# Fitting a Minibinder to a Prospero Domain

How does a small protein grip a surface that mixes charges, hydroxyl groups and greasy side chains? Covering nonpolar atoms generally pays, but taking water away from polar ones costs energy unless they find new partners. This site on a Prospero domain-containing protein from Neognathae poses that problem for a helical binder of 69 residues.

Target sequence: MGMDMLSSGLATCRHSLTPRQMQEALTPGHLKKAKLMFFFTRYPSSTLLKTYFLDVQFSRCITSQLIKWFSNFREFYYIQVEKFARQALLEGVVDACTLQVSRDSELFRALNMHYNKGNDFEVPGRFLEVASLTLQEFFSAVRAGKDADPSWKKPIYKIISKLDSDIPEGFKAAGCSQELLHS

Starting binder: SKRKEILKEFVEEFEGVNKEFLKDFLEIWIEDLEEEGDEENEDIVYVFKIILYFINNDEFDKLVEIVSQ

In silico complex, binder last:
Amino acid sequence: MGMDMLSSGLATCRHSLTPRQMQEALTPGHLKKAKLMFFFTRYPSSTLLKTYFLDVQFSRCITSQLIKWFSNFREFYYIQVEKFARQALLEGVVDACTLQVSRDSELFRALNMHYNKGNDFEVPGRFLEVASLTLQEFFSAVRAGKDADPSWKKPIYKIISKLDSDIPEGFKAAGCSQELLHS
Amino acid sequence: SKRKEILKEFVEEFEGVNKEFLKDFLEIWIEDLEEEGDEENEDIVYVFKIILYFINNDEFDKLVEIVSQ
């Protein structure tokens, strides 16, 4: 009897937990959820991925695909943050401390459009704090001419370690990824 | 062979990624995973170090051929 599975918060029955009911490949709904998870935490561990993708039959291929998704998310994020830092310098901004990623900022709208296209979730304030710090550090580095040095971005990339928000528990629900596709 | 299978999977997934970005990304990710000390990540760290080695020597295409055998 699959009573523990029914009581676990998964909206599934014993039959739906069989191998034939598990997803063998990642779906667009999984991609949408992964993009939203990016706002909360830095690097997915294998344990974290399995916790939040319960409807997926994990293989090494699935794990590597998820890790690649999160690396792509970071690549886009850093390209956007650097772009806005360089634009701020060209526009004559003097003090890095005035550069903020707020819910009204152009940079936030670009990031929100990419990761939260339907605007379905409120982006945590911690993400805005970390993004603001990252923006300020890009600006300071470019202004100081450090962008001529090899691996000059590496210390800036380490700022992401401050992104440590809890991922919403609702993301664990078995239907979450499919529900996201309809929004 | 477990590590070889993991290596093949990541090489295939990273094939389309800009290698200058990937170099810096892998260096940082390796450091973070090692600081966590989670034994679950040991095989991933080992594989990332191999990929990084081939990227640093401009031999990523050779690595793709090696894992495709």
């Amino acid at each position: 009897m699959g009573m523990d599975m029914l009581s676990s918060g998964l909206a599934t029955c014993r039959h739906s937990l069989t191998p034939r009911q598990m997803q063998e490949a990642l779906t667009p709904g999984h991609l949408k959820k992964a993009k939203l998870m990016f706002f909360f935490t830095r690097y997915p561990s294998s344990t974290l991925l399995k916790t939040y993708f319960l409807d997926v039959q994990f293989s090494r291929c699935i794990t590597s695909q998820l890790i690649k998704w999160f690396s792509n998310f970071r690549e886009f994020y850093y390209i956007q943050v650097e772009k806005f830092a360089r634009q701020a310098l060209l526009e004559g901004v003097v003090d890095a401390c005035t550069l903020q990623v707020s819910r009204d900022s152009e940079l936030f709208r670009a990031l929100n459009m990419h990761y939260n296209k339907g605007n379905d979730f409120e982006v945590p304030g911690r993400f805005l704090e970390v993004a603001s710090l990252t923006l300020q550090e890009f600006f300071s580095a470019v202004r100081a001419g450090k962008d001529a040095d090899p691996s000059w971005k590496k210390p800036i990339y380490k700022i992401i370690s401050k992104l440590d928000s809890d991922i919403p528990e609702g993301f664990k629900a078995a239907g979450c990824s499919q529900e996201l596709l309809h929004s | 062979s477990k590590r070889k299978e993991i290596l093949k999977e990541f090489v295939e997934e990273f094939e389309g990624v800009n290698k200058e970005f990937l170099k810096d990304f892998l260096e940082i990710w390796i450091e973070d995973l090692e600081e966590e000390g989670d034994e679950e990540n040991e095989d991933i760290v080992y594989v990332f170090k191999i990929i990084l080695y081939f990227i640093n020597n401009d031999e990523f295409d050779k690595l793709v051929e090696i894992v495709s055998q």

Every structure here, and every gain, loss or tie, is a computational estimate rather than a measurement. Each design is made from, and compared with, the best so far, called the working design.

## The aromatic face and its acidic margins

Q: What happens with valine in place of Phe25, in the binder's second helix?

A: The design is predicted to bind worse. Phe25 rests against target Tyr43 and Ser71, and valine yields no reliable pose, perhaps because it is too short to reach them.

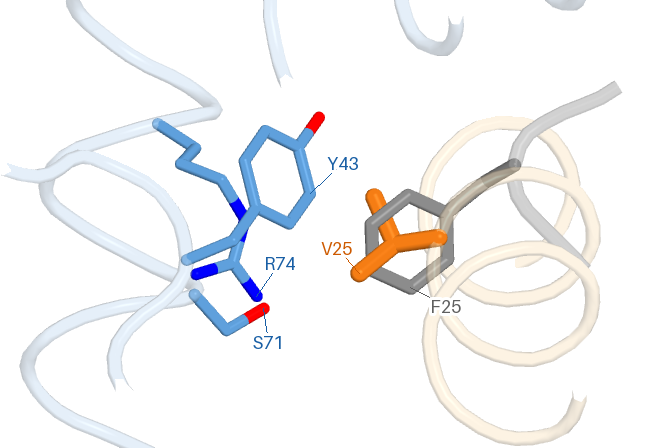
Valine (orange) in place of Phe25 (gray), with target Tyr43, Ser71 and Arg74 (blue). Here and below, any dashes link polar atoms that lie close in one sampled model; the description keeps to bonds found in a majority of the models.

Q: What about proline in place of Phe14 in the first helix, with methionine for Phe21 and glutamine for Glu27 in the second?

A: The combination is computed to be unfavorable, and its pose is uncertain. Phe14 grazes target Ser71, Phe21 meets target Glu75, and Glu27 forms a salt bridge with target Lys154. Proline can disrupt a helix and glutamine lacks the charge, but these effects cannot be separated.

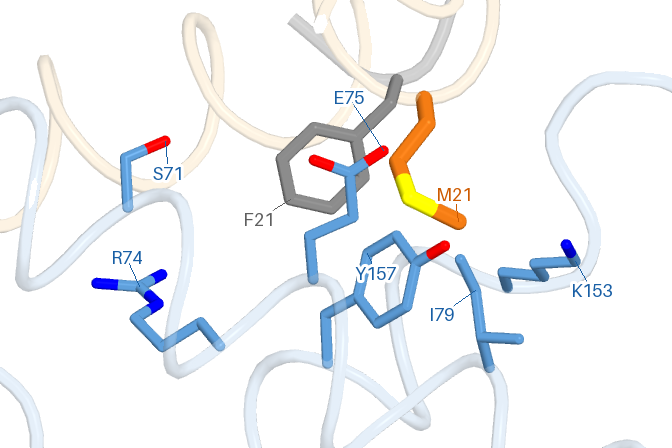
Methionine in place of Phe21, near target Arg74, Glu75 and Tyr157.

Q: How does lysine fare in place of Trp29, in the second helix?

A: Predicted binding worsens, and no clear pose emerges. Trp29 lies against target Tyr43 and Ile67, largely nonpolar company that probably suits a charge poorly.

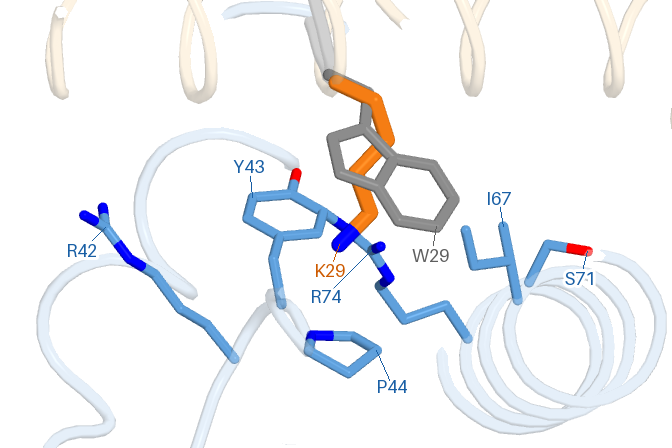
Lysine in place of Trp29, overlaid on the earlier pose, with target Tyr43 and Ile67.

Q: And leucine in place of Phe48, in the third helix?

A: This mutation is computed to be unfavorable. Phe48 only brushes target Ile67 and the variant cannot be placed reliably, so the contacts leave the loss unexplained.

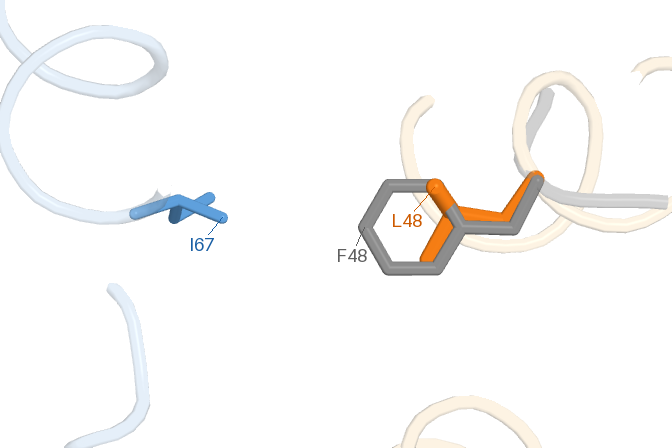
Leucine in place of Phe48, beside target Ile67.

Q: What does threonine do in place of Glu40, in the same helix?

A: The design is predicted to bind worse, with its pose unresolved. Glu40 skims target Ser46 and Lys50, so a loose attraction to that lysine may be lost.

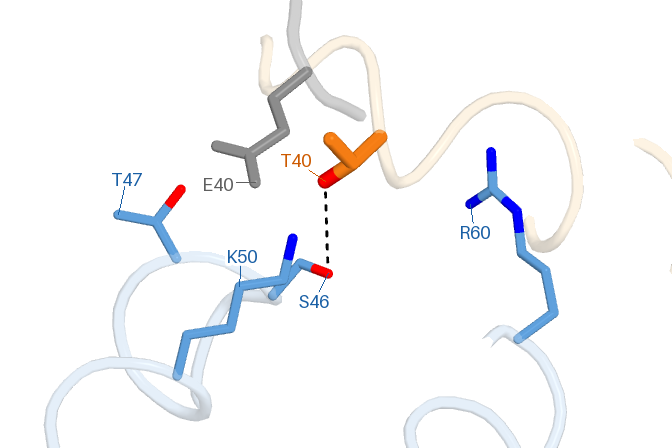
Threonine in place of Glu40, near target Ser46 and Lys50.

Q: Does reversing a charge matter, with arginine in place of Glu36 in the second helix?

A: The mutation is computed to be roughly neutral and is not kept. Glu36 has no lasting target contact, which may explain the indifference, although the variant's pose is uncertain.

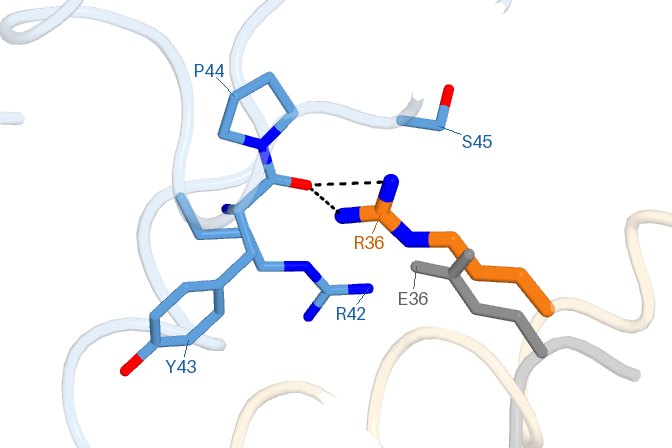
Arginine in place of Glu36, near target Arg42, Tyr43, Pro44 and Ser45.

Q: What about phenylalanine in place of Trp29?

A: This is predicted to bind better and becomes the working design. Both rings touch target Tyr43 and Ile67, so the partners alone do not explain the gain; the smaller ring may fit more comfortably.

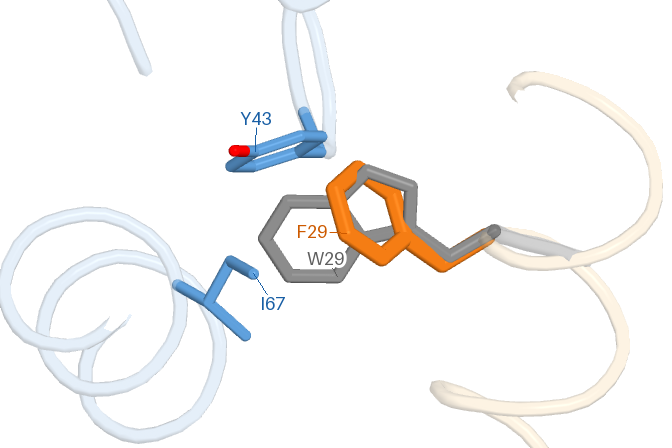
Phenylalanine in place of Trp29, with the old binder overlaid on the new pose, beside target Tyr43 and Ile67.

## Where the first two helices meet the target

Q: What does an added hydroxyl do, with tyrosine in place of Phe10 in the first helix?

A: It is computed to be unfavorable, leaving no dependable pose. Phe10 sits against target Ser64 and Ile67, where a hydroxyl might lose water without finding a partner.

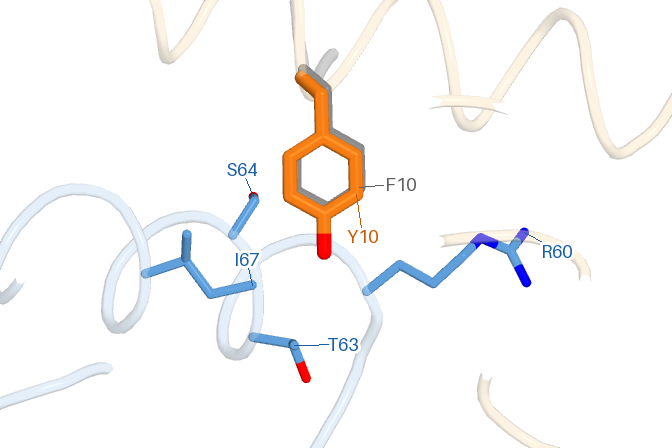
Tyrosine in place of Phe10, near target Ser64 and Ile67.

Q: Suppose the second helix takes asparagine in place of Glu20, tyrosine for Phe21 and tryptophan for Phe25?

A: The design is predicted to bind worse, and its placement is unclear. Glu20 has no steady partner, but Phe21 now meets target Ser71, Arg74, Glu75, Tyr78 and Tyr157, while Phe25 meets target Ile67, Ser71 and Arg74. Enlarging both rings may crowd this shared surface.

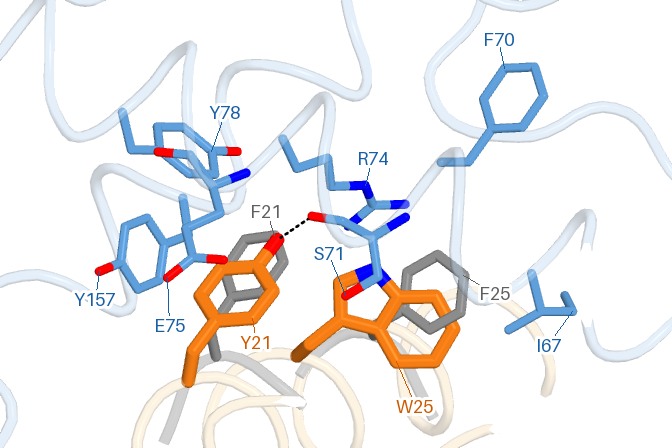
Tyrosine in place of Phe21 and tryptophan in place of Phe25, around target Ser71 and Arg74.

Q: What follows from lysine in place of Phe10, aspartate for Val17 in the loop, and valine for Ile28 in the second helix?

A: Predicted binding is far worse, with no trustworthy pose. Val17 has no regular contact, and Ile28 only grazes target Arg42 and Arg74. Trading Phe10's ring for a charge beside target Ile67 is a plausible cause, though not an isolated one.

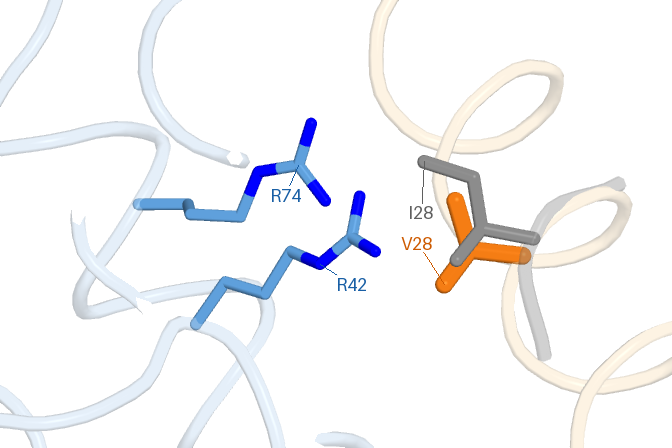
Valine in place of Ile28, overlaid on the earlier pose, with target Arg42 and Arg74.

Q: What follows from valine in place of Glu13 in the first helix, leucine for Phe21 and glutamine for Phe25?

A: The design is predicted to bind far better, and all three mutations enter the working design. Val13 gives up glutamate's salt bridge and backbone hydrogen bond to target Lys68, but nestles against that lysine and target Ser64. Leu21 keeps most of the old ring's partners and adds a backbone hydrogen bond to target Arg74. Gln25 lies against target Tyr43 and Ile67 and hydrogen-bonds to the target's Arg74 and Pro44 backbone, which a phenyl ring cannot do.

The pose also shifts. Binder Phe10, Phe14 and Val17 gain target Arg60, Ser64 and Lys68, respectively, while Phe10 leaves target Ile67 and Phe29 leaves target Tyr43. Better polar pairing probably helps, but the credit belongs to the set.

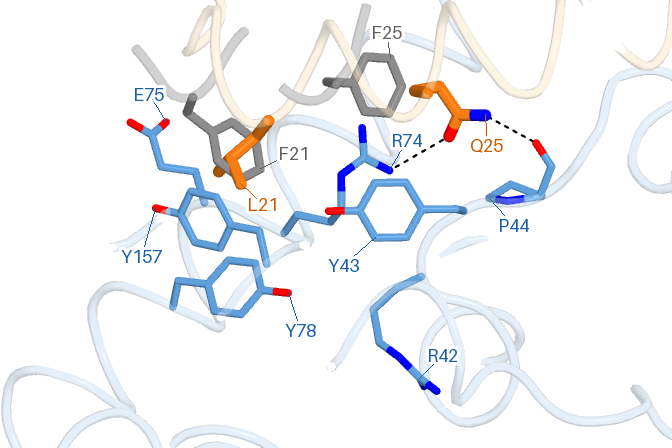
Leucine in place of Phe21 and glutamine in place of Phe25, with target Pro44, Arg74, Tyr78 and Tyr157.

## Around target Ser46, Arg60 and Ile67

Q: How does phenylalanine fare in place of Leu33, in the second helix?

A: It is computed to be favorable and is carried forward. Either side chain touches target Ser46, but binder Asp32 now gains a hydrogen bond to that serine, while Gln25 loses contact with target Tyr43. The ring may help by positioning its neighbor.

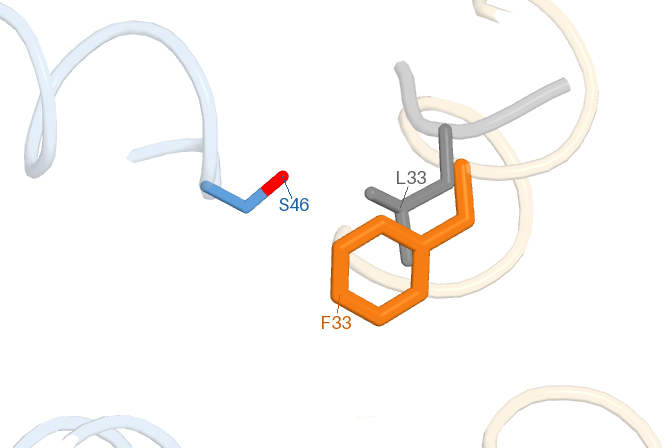
Phenylalanine in place of Leu33, beside target Ser46.

Q: And asparagine in place of Glu9, in the first helix?

A: The design is predicted to bind far worse. Glu9 forms a salt bridge with target Arg60, whereas the shorter, neutral asparagine holds no steady contact. That charge pair appears important.

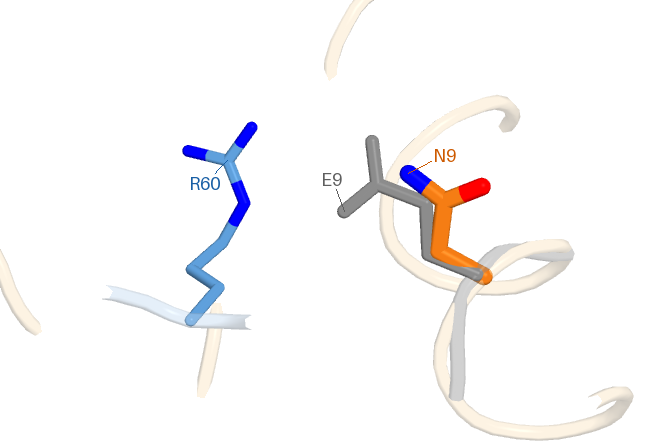
Asparagine in place of Glu9, with target Arg60.

Q: What happens with leucine in place of Phe29?

A: The mutation is computed to be strongly unfavorable. Phe29 now touches target Ser45, Ser46, Leu49, Thr63 and Ile67; leucine reaches only target Tyr43 and Ile67. Binder Gln25 trades its hydrogen bond to target Pro44 for one to target Ser71, and binder Leu26 leaves target Ile67. Leucine seems to underfill the pocket.

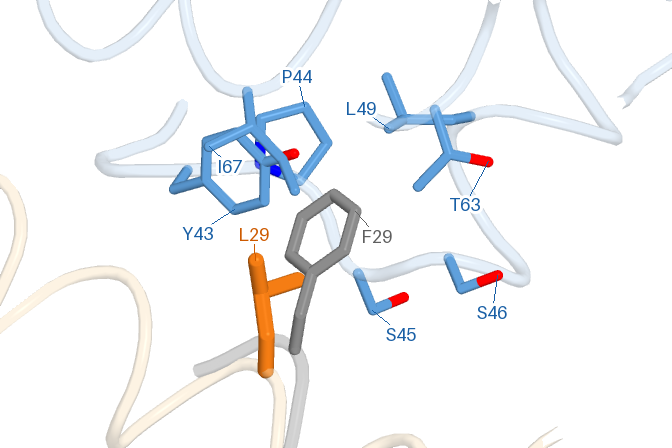
Leucine in place of Phe29, among target Tyr43, Leu49, Thr63 and Ile67.

Q: What if tryptophan returns in place of Phe29?

A: Predicted binding is far worse. Tryptophan keeps the same partners and adds a hydrogen bond to the target's Pro44 backbone, while binder Phe10 gains target Thr63. The contacts do not explain the loss, though the bigger ring may strain the fit.

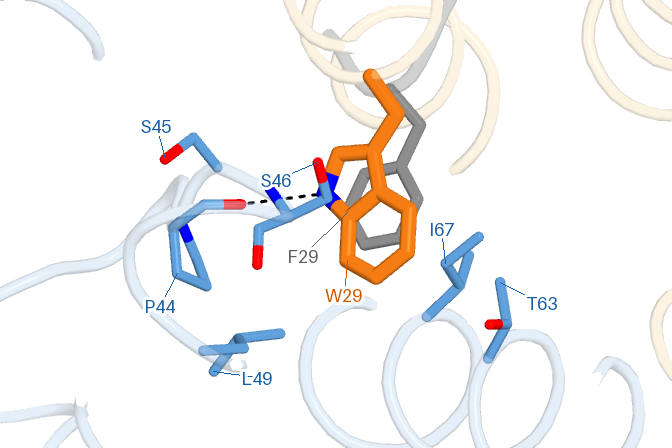
Tryptophan in place of Phe29, among target Pro44, Leu49, Thr63 and Ile67.

Q: In the present pose, how does tyrosine fare in place of Phe10?

A: Again it is computed to be unfavorable. Both rings contact target Arg60 and Ser64, and binder Asp24 and Glu27 even gain salt bridges to target Lys158. A poorly satisfied hydroxyl remains a possibility that the contacts cannot confirm.

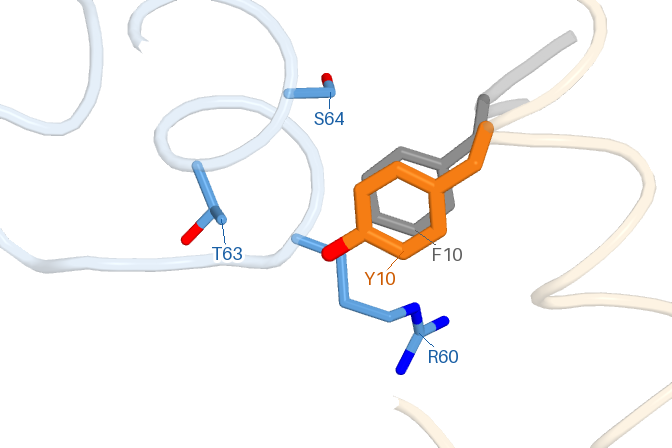
Tyrosine in place of Phe10, near target Arg60, Thr63 and Ser64.

Q: What about leucine in place of Val13, aspartate for Asn18 in the loop, and lysine for Ile28?

A: The design is predicted to bind far worse. Leu13 keeps valine's partners, and Asp18 hydrogen-bonds to target Tyr157 where asparagine only brushed target Glu75. However, Lys28 scarcely reaches target Tyr43 and Ser45, which isoleucine covered. Binder Phe14, Val17 and Gln25 also lose their respective links to target Ser64, Lys68 and Pro44. These scattered losses probably outweigh the new bond.

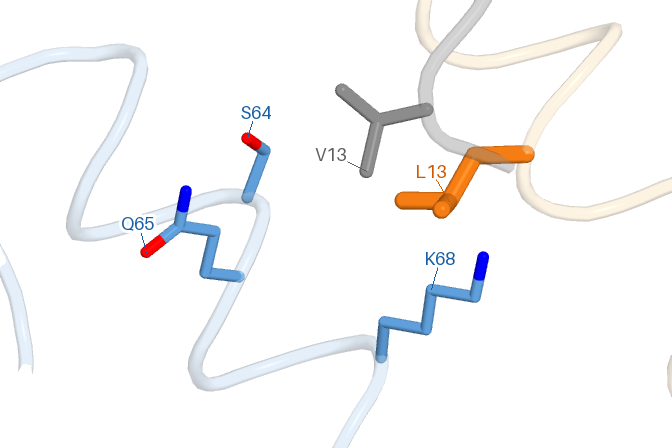
Leucine in place of Val13, near target Ser64, Gln65 and Lys68.

Q: What comes of leucine in place of Glu9, arginine for Phe29 and glycine for Asp32?

A: The set is computed to be strongly unfavorable, with no credible pose. It removes the acid paired with target Arg60, the pocket-filling ring, and the carboxylate that hydrogen-bonds to target Ser46 and Thr47. Any of these could contribute.

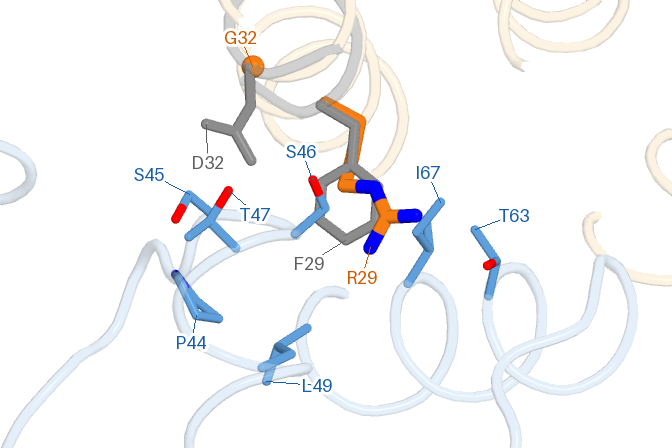
Arginine in place of Phe29 and glycine in place of Asp32, overlaid on the earlier pose, with target Ser46, Thr47 and Ile67.

## The whole interface

The best design carries Val13, Leu21, Gln25, Phe29 and Phe33, and is predicted to bind far better than the starting binder.

Final sequence: SKRKEILKEFVEVFEGVNKELLKDQLEIFIEDFEEEGDEENEDIVYVFKIILYFINNDEFDKLVEIVSQ

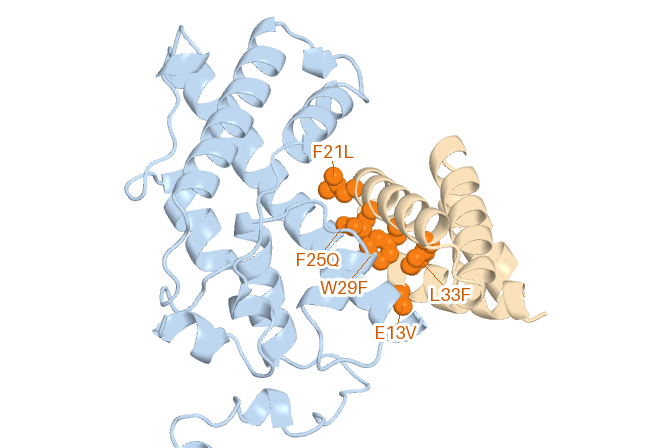
The final complex, with the target pale blue, the binder pale orange and the side chains that differ from the start as orange spheres.

What does this target want? Along the binder's second helix, the predictions favor phenylalanine at 29 against target Leu49, Thr63 and Ile67, and phenylalanine at 33 beside an Asp32 that bonds to target Ser46 and Thr47. Along the first, they favor glutamate at 9 facing target Arg60, with phenylalanine at 10. Val13, Leu21 and Gln25 are favored as a group, combining compact nonpolar packing with an amide that reaches the target's Pro44 backbone and Arg74.

They argue against removing the charge at binder position 9, adding a hydroxyl at 10, or putting a larger, smaller or positively charged side chain at 29. An extra hydrogen bond or salt bridge does not by itself ensure better predicted binding.